# Reshaping a minibinder against a bacterial NADH dehydrogenase

The target was a bacterial NADH dehydrogenase, possibly only one domain of it. Its binding site was a largely helical, hydrophobic surface with polar and charged residues around it.

Target sequence: MLQNDEVKKVDAVLDDAEGQRGMLIAVLQRVQEKVGYLPEDAMQMIADRLHLSLNNVYGVASFYKHFHFKPRGKNVVKVCMGTACHVRGAKAVLTEMEHKLGIKEGETTKDLSVTLETVGCVGCCALAPVATVNDQDLYGELTPKMVDDIIAMARSEHGTHV

Starting binder, 91 residues: SRAWRAVNQIEVMFVEEMKGMSEEERRPMMQILEQVLDEALRKGMSPRQIIREDIRRLEREAERLRGARSPELRRARRAILRLIRRLRRLL

Predicted starting complex, target first:
């Protein structure tokens, strides 16, 4: 569900949607850039403006892998599940993260602080098991006991790190 | 605006024809859709140019699949031919 400032962002995208910028894919991309995902009320606004049904808009958007229909966390933790990481215990690390965050892989915490995902090989086999935060910070040689530190860092980067 | 409404139906038509296909079966149509839309955004193509380019690439793909023996490829070719007919109505 959109907040008032997010409704204004969607309206601005739609007001600027002329020519190629008014094509459905372009509008969907720009709305997701401004809001972070595609909530149903945003897709309804797009549908109304472009003279499509909500089902048309959702059907098209769901065929593209990069569109997200649920809120994403401010920080994204990705656990590498490539072959080297899997052999060295990435599953135990992932399981501990799921337990500590109270979510499953592919989900986001209720407070929207963290999204937990998995990825294939990241090219750092010597450091396996590996996780990243926001595709920037890399943490290697992971054990389940290190999970608390990673989660604490991922949560603090959004709210209170001054 | 009326011409741009027709363009907005293109993606809907592709999705309708791909319904029920595996990712492998729909890959050629998805590639065409994505490539033409990306080109249109970069080059500033008119609505008619977008529709014609989709048709042209779909015709090439349908010809490539002529004589295909697997049930999956034959189904994909039939969907492509239906899509071409639908897109021509937008011109």

All structures and effects described here came from computation, and none from experiment.

Binder helix 1 ran from target Met23, past Ile25 and Val60, to Phe63. Helix 2 returned alongside it, from target Lys65 and Tyr64 back to Met23. Below, target residues are marked as such, and all others belong to the binder. Each variant was compared with the parent sequence, the best design up to that point.

## The hydrophobic surface under helices 1 and 2

With p.Val12Ile, p.Arg26Tyr and p.Leu41Ile, the complex was predicted to form more readily. Ile12 kept its contact with target Asn56 and also reached Leu52, plausibly burying more hydrophobic surface. Tyr26 lay against target Phe63 as arginine had, while Ile41 held target Met23 but gave up Gln20 and Ala26. Elsewhere, Glu11 gained a hydrogen bond to target Tyr64, and Phe14 met target Phe63. All three mutations entered the parent sequence.

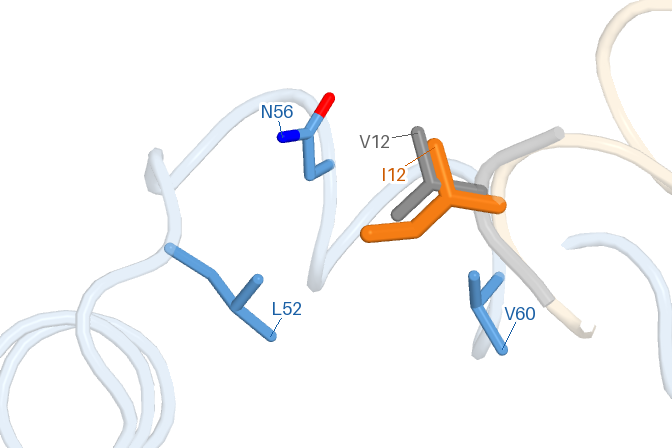
The p.Val12Ile site, with the old side chain gray, the new one orange, and target Leu52, Asn56 and Val60 blue. Dashes in these pictures mark polar contacts in a single prediction; the text goes by what most predictions agree on, which may be fewer bonds.

Adding p.Val15Phe, p.Ala40Lys and p.Ile41Met was expected to make binding much weaker. Position 15 left target Gly59 and reached Ile25 and Tyr64, position 40 lost its backbone hydrogen bond to target Gln20, and Met41 found no lasting partner. The binder shifted, perhaps to accommodate the ring.

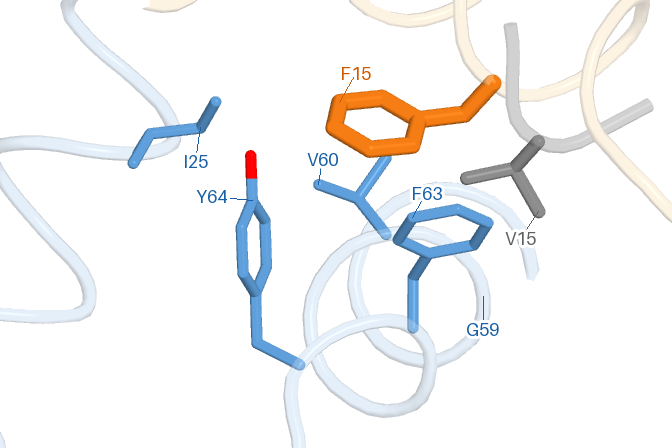
The p.Val15Phe site with target Ile25, Gly59, Val60, Phe63 and Tyr64.

After p.Arg5Tyr, p.Val7Phe, p.Ile12Tyr and p.Tyr26Val, predicted affinity was far lower, and the binder could not be placed reliably. Arg5, Val7 and Ile12 had touched target His51, Met23 and Leu52, respectively. Three new rings may have overcrowded this face of helix 1.

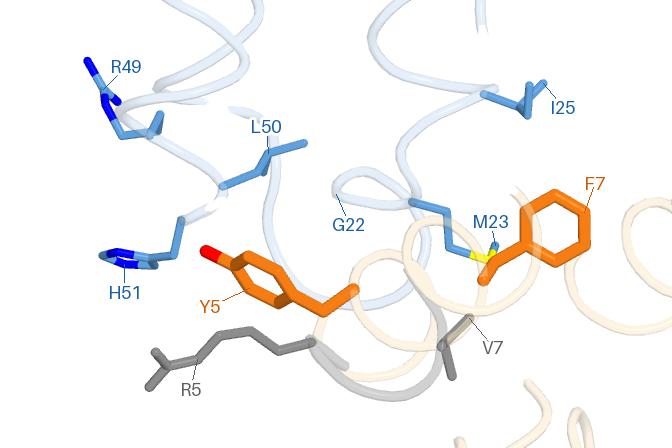
Mutations p.Arg5Tyr and p.Val7Phe, overlaid on the parent pose near target Met23 and His51.

The binder with p.Ile12Leu, p.Phe14Leu, p.Glu23Leu and p.Tyr26Ser fell far behind the parent sequence in predicted binding, and its position was uncertain. Leucine could not preserve the salt bridge from Glu23 to target Lys65, and the rings at 14 and 26 that had met target Phe63 were gone.

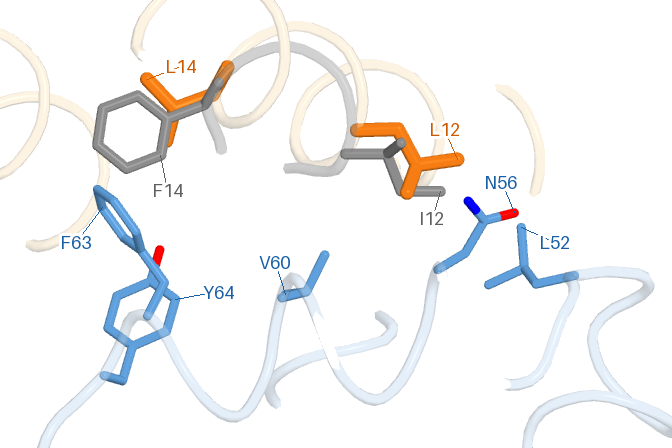
Mutations p.Ile12Leu and p.Phe14Leu with target Leu52, Asn56 and Phe63.

In silico, p.Trp4Thr, p.Val15Tyr and p.Met18Leu sharply lowered affinity, leaving no dependable binding geometry. Threonine was probably too small to cover target Gly19, Gln20 and Met23 as Trp4 had, while tyrosine may have overfilled the space by target Gly59. Met18 had only grazed target Phe63.

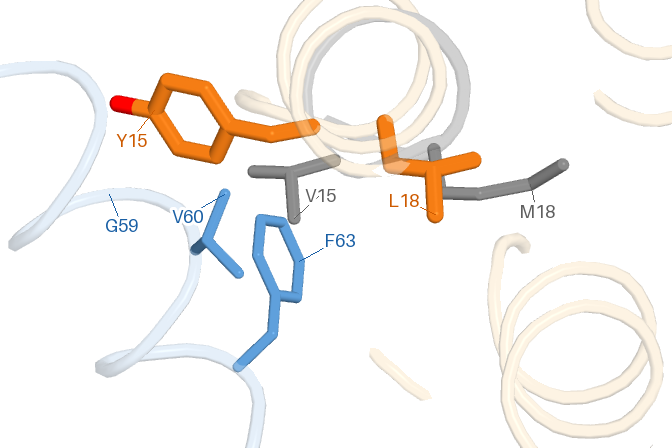
Mutations p.Val15Tyr and p.Met18Leu with target Gly59, Val60 and Phe63.

Introduced together, p.Val7Gly, p.Glu11Tyr, p.Glu34Lys and p.Ile41Val were a major predicted setback, with no clear docking position. Glu11 had rested against target Ile25 and Val60 while hydrogen bonding to Tyr64, a double role that tyrosine might not fill. Glycine removed the side chain facing target Met23 and may also have loosened helix 1.

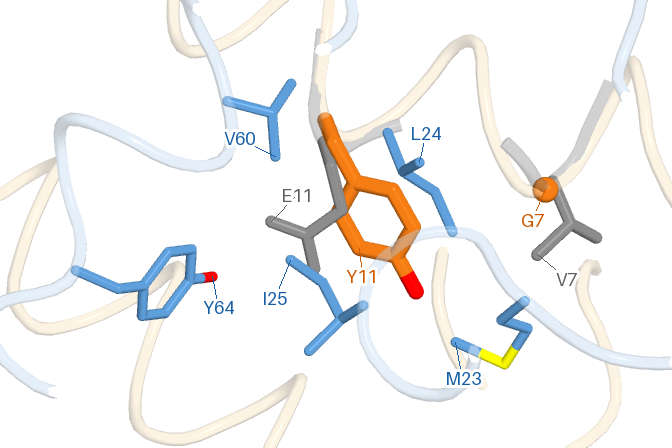
Mutations p.Glu11Tyr and p.Val7Gly with target Met23, Ile25, Val60 and Tyr64.

## Around target Phe63, Tyr64 and Lys65

With p.Ile12Phe, p.Phe14Met, p.Met18Ile and p.Ile50Ala, the complex was predicted to form much less readily, and no trustworthy arrangement emerged. Met18 and Ile50 had made only marginal contacts, so likelier causes were added bulk beside target Leu52 or the missing ring beside target Phe63.

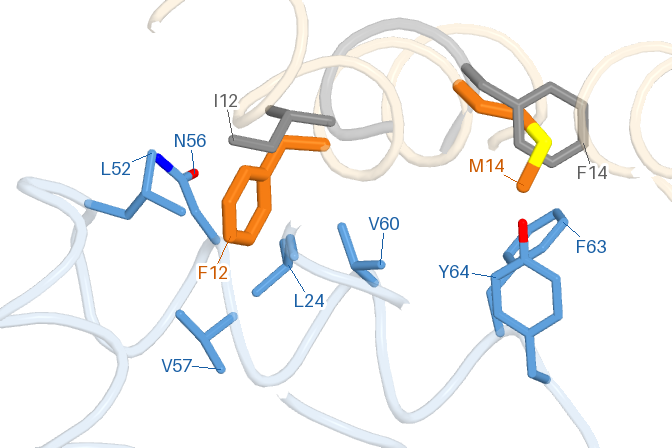
Mutations p.Ile12Phe and p.Phe14Met, overlaid on the parent pose near target Leu52, Asn56 and Phe63.

Adding p.Phe14Gln, p.Val15Ile and p.Glu23Asp was expected to weaken binding greatly, and the pose was unresolved. Glutamine replaced an aromatic partner of target Phe63 with a polar one, and isoleucine enlarged a residue already against target Gly59. Aspartate kept the charge but may have been too short for target Lys65.

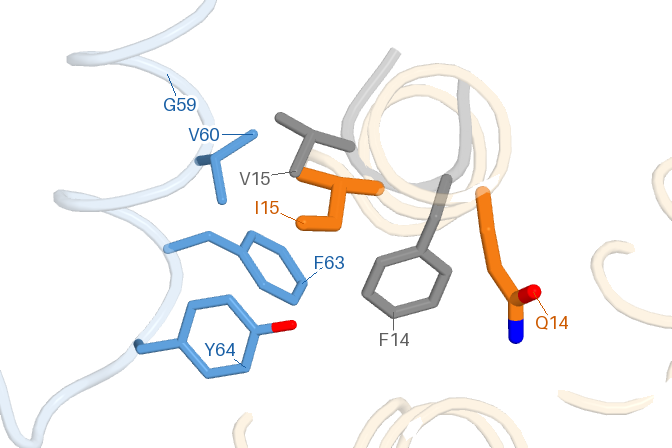
Mutations p.Val15Ile and p.Phe14Gln with target Gly59, Val60 and Phe63.

After p.Arg5Glu, p.Glu23Trp and p.Leu37Lys, computed affinity was far lower, without a reliable placement. Tryptophan could not form the salt bridge to target Lys65. Leu37 had lain on target Met23 and Ile25, where burying a charge would probably be costly.

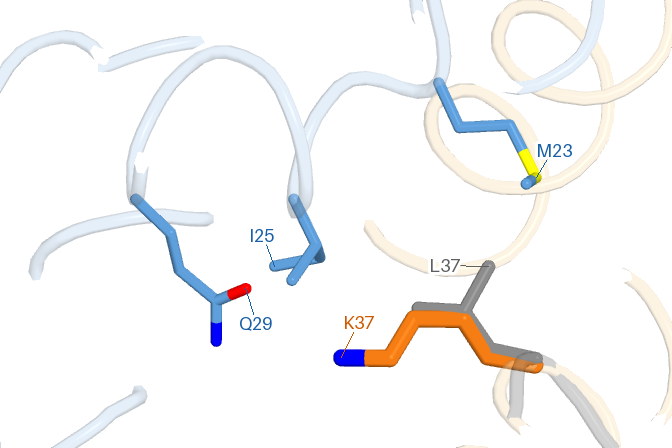
Mutation p.Leu37Lys, overlaid on the parent pose near target Met23, Ile25 and Gln29.

The binder with p.Phe14Leu, p.Glu23Asp and p.Ile41Leu was predicted to underperform the parent sequence badly, and had no settled position. These conservative swaps altered the partners of target Phe63, Lys65 and Met23, suggesting that shape and reach mattered beyond chemical class.

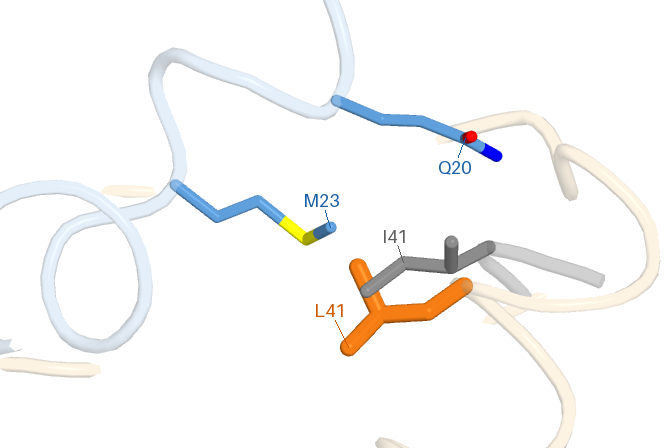
Mutation p.Ile41Leu, overlaid on the parent pose near target Gln20 and Met23.

In silico, p.Glu11Gln, p.Phe14Leu and p.Met30Leu greatly reduced affinity. Gln11 still hydrogen bonded to target Tyr64 but lost Val60, and Leu14 fell away from target Phe63. Leu30 picked up that ring and Trp4 bonded to the backbone of target Gly19, apparently without compensating.

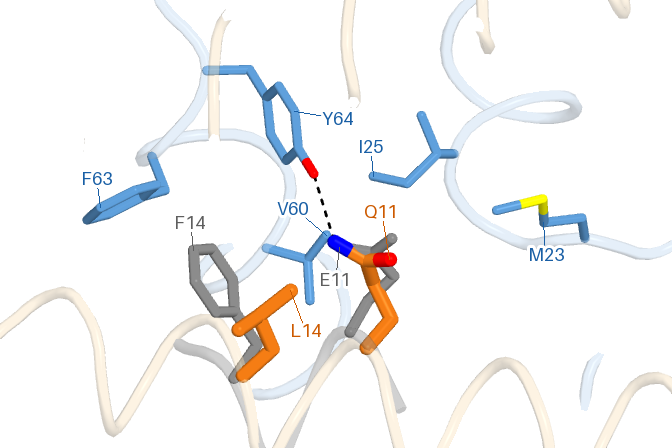
Mutations p.Glu11Gln and p.Phe14Leu with target Ile25, Val60, Phe63 and Tyr64.

Introduced into this binder, p.Ile12Glu, p.Met30Leu and p.Ala40Ile were a severe setback for modelled binding, leaving its orientation in doubt. A carboxylate probably suited target Leu52 less than isoleucine had. The branched Ile40 might also have disturbed the backbone bond to target Gln20.

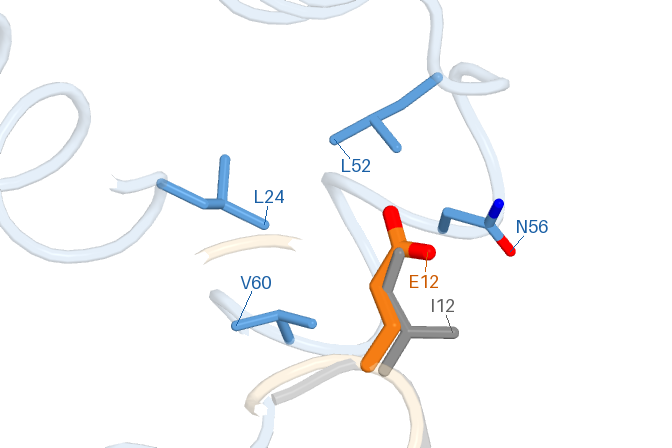
Mutation p.Ile12Glu, overlaid on the parent pose near target Leu24, Leu52 and Asn56.

## Helices 2 and 3 beside target Met23

With p.Tyr26Gln, p.Leu37Ala, p.Ile41Val and p.Asp54Phe, the complex was expected to form far less readily. Gln26 still met target Phe63, but Ala37 lost target Ile25 and Val41 lost target Met23. Although Phe54 on helix 3 reached that methionine, Trp4 left it. Thinner hydrophobic cover may explain the decline.

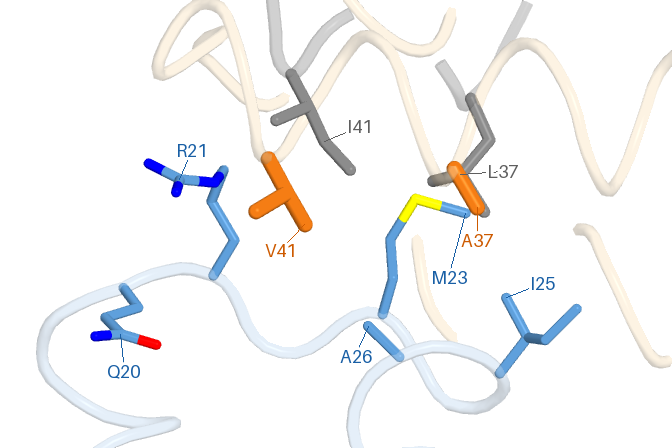
Mutations p.Leu37Ala and p.Ile41Val with target Arg21, Met23, Ile25 and Ala26.

Adding p.Glu34Tyr, p.Ile41Gln and p.Ile50Tyr made predicted binding much weaker. Tyr34 turned a glancing contact with target Tyr64 into packing and a hydrogen bond, while Tyr50 stayed peripheral. However, polar Gln41 left target Met23, and Phe14 lost target Phe63. Such losses may have outweighed the local gain.

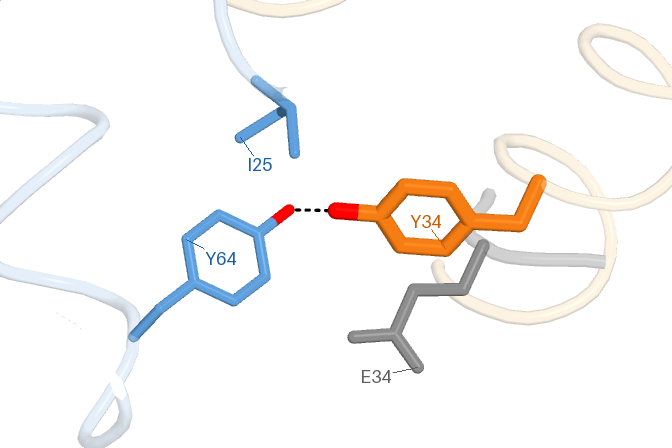
The p.Glu34Tyr site with target Ile25 and Tyr64.

After p.Met18Ser, p.Met30Leu, p.Glu34Val and p.Ile41Asn, modelled affinity was far lower. Asn41 exchanged target Met23 for Arg21, bonding to its backbone, and Ser18 met target Phe63. Meanwhile, Leu30 only brushed target Tyr64, and Glu11 lost its bond to that residue. New backbone bonds seemed a poor substitute.

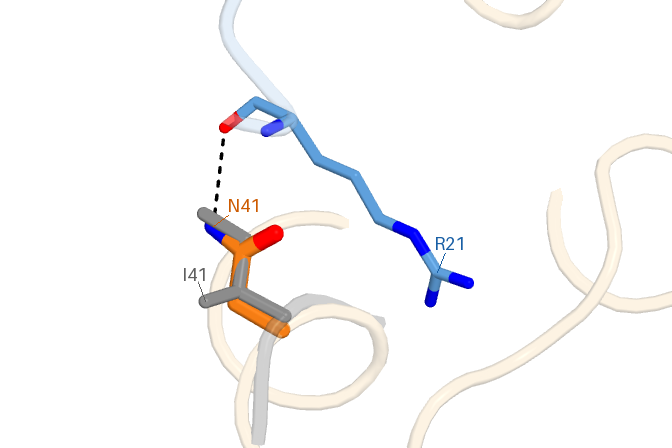
The p.Ile41Asn site by target Arg21, with the old binder overlaid on the new pose.

## Around target Val60

The binder with p.Ile12Val, p.Tyr26Gln, p.Gln31Lys and p.Leu37Tyr roughly matched the parent sequence in predicted binding. Val12 kept target Leu52 and Asn56 and added Val60, Tyr37 traded target Ile25 for Ala26, and Lys31 stayed off the interface. Gln26 retained target Phe63, suggesting that position 26 did not require a ring. The parent sequence was kept.

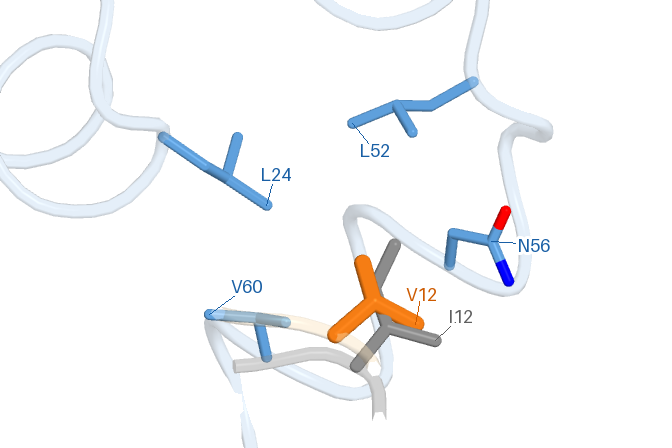
The p.Ile12Val site with target Leu52, Asn56 and Val60.

In silico, p.Glu11Lys, p.Phe14Leu and p.Glu23Asp lowered affinity steeply and left the pose undetermined. Lysine reversed the charge of the residue bonded to target Tyr64. It could not be blamed alone, because the other two mutations had already appeared together in a large decline.

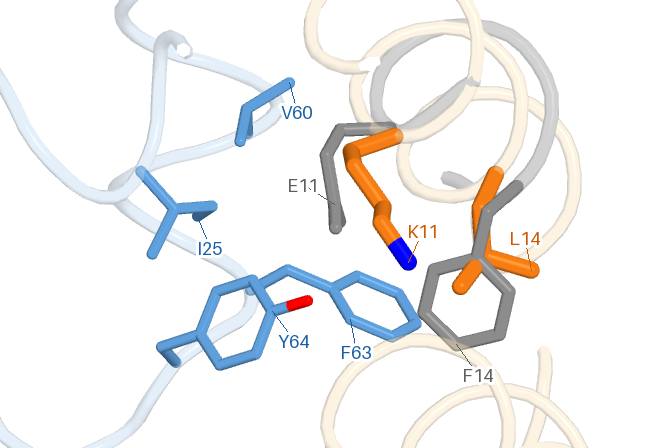
Mutations p.Glu11Lys and p.Phe14Leu, overlaid on the parent pose near target Ile25, Phe63 and Tyr64.

Introduced together, p.Val15Ala, p.Ile32Val, p.Asp54Asn and p.Leu87Ala were a predicted improvement for binding. Ala15 kept target Val60 and Phe63 but released Gly59, and the other three positions had no stable target contacts before or after. Phe14 lost target Phe63 and Leu37 lost target Met23, so the contacts did not explain the gain. Small, helix-favoring alanine may simply have fitted more easily. All four mutations were carried forward.

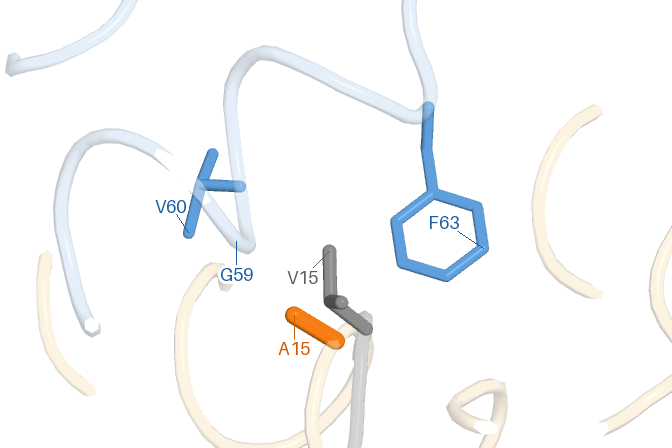
The p.Val15Ala site with target Gly59, Val60 and Phe63.

## The whole interface

The best design combined p.Val12Ile, p.Val15Ala, p.Arg26Tyr, p.Ile32Val, p.Leu41Ile, p.Asp54Asn and p.Leu87Ala, and was predicted to bind far better than the starting binder.

Final sequence: SRAWRAVNQIEIMFAEEMKGMSEEEYRPMMQVLEQVLDEAIRKGMSPRQIIRENIRRLEREAERLRGARSPELRRARRAILRLIRRARRLL

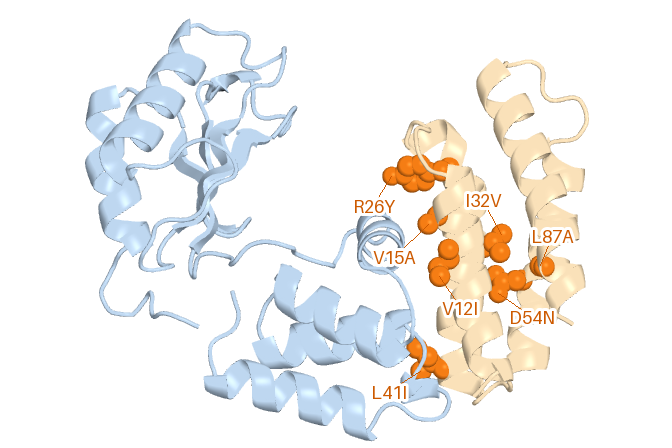
The final complex, with the target pale blue, the binder pale orange, and side chains that differ from the start as orange spheres.

Because mutations always came in groups, each positional preference remained an inference. The predictions favored hydrophobic cover along two helices: Trp4 and Val7 over target Met23, Leu37 on target Ile25, and Met18, Tyr26 and Met30 around target Phe63. They favored isoleucine or valine at 12, beside target Leu52, and a small residue at 15, facing target Val60.

The favored polar anchors were glutamates at 11 and 23, for target Tyr64 and Lys65. The best design also kept hydrogen bonds from Arg5 to target His51, from Asn8 to the backbone of target Leu24, and from the backbone at 40 and 45 to target Gln20.

The predictions argued against enlarging 15, placing rings at 12, putting charges at 12 or 37, or replacing either glutamate, even conservatively. Every variant that replaced Phe14 or Ile41 also fared much worse, although the best design had lost the contact between Phe14 and target Phe63.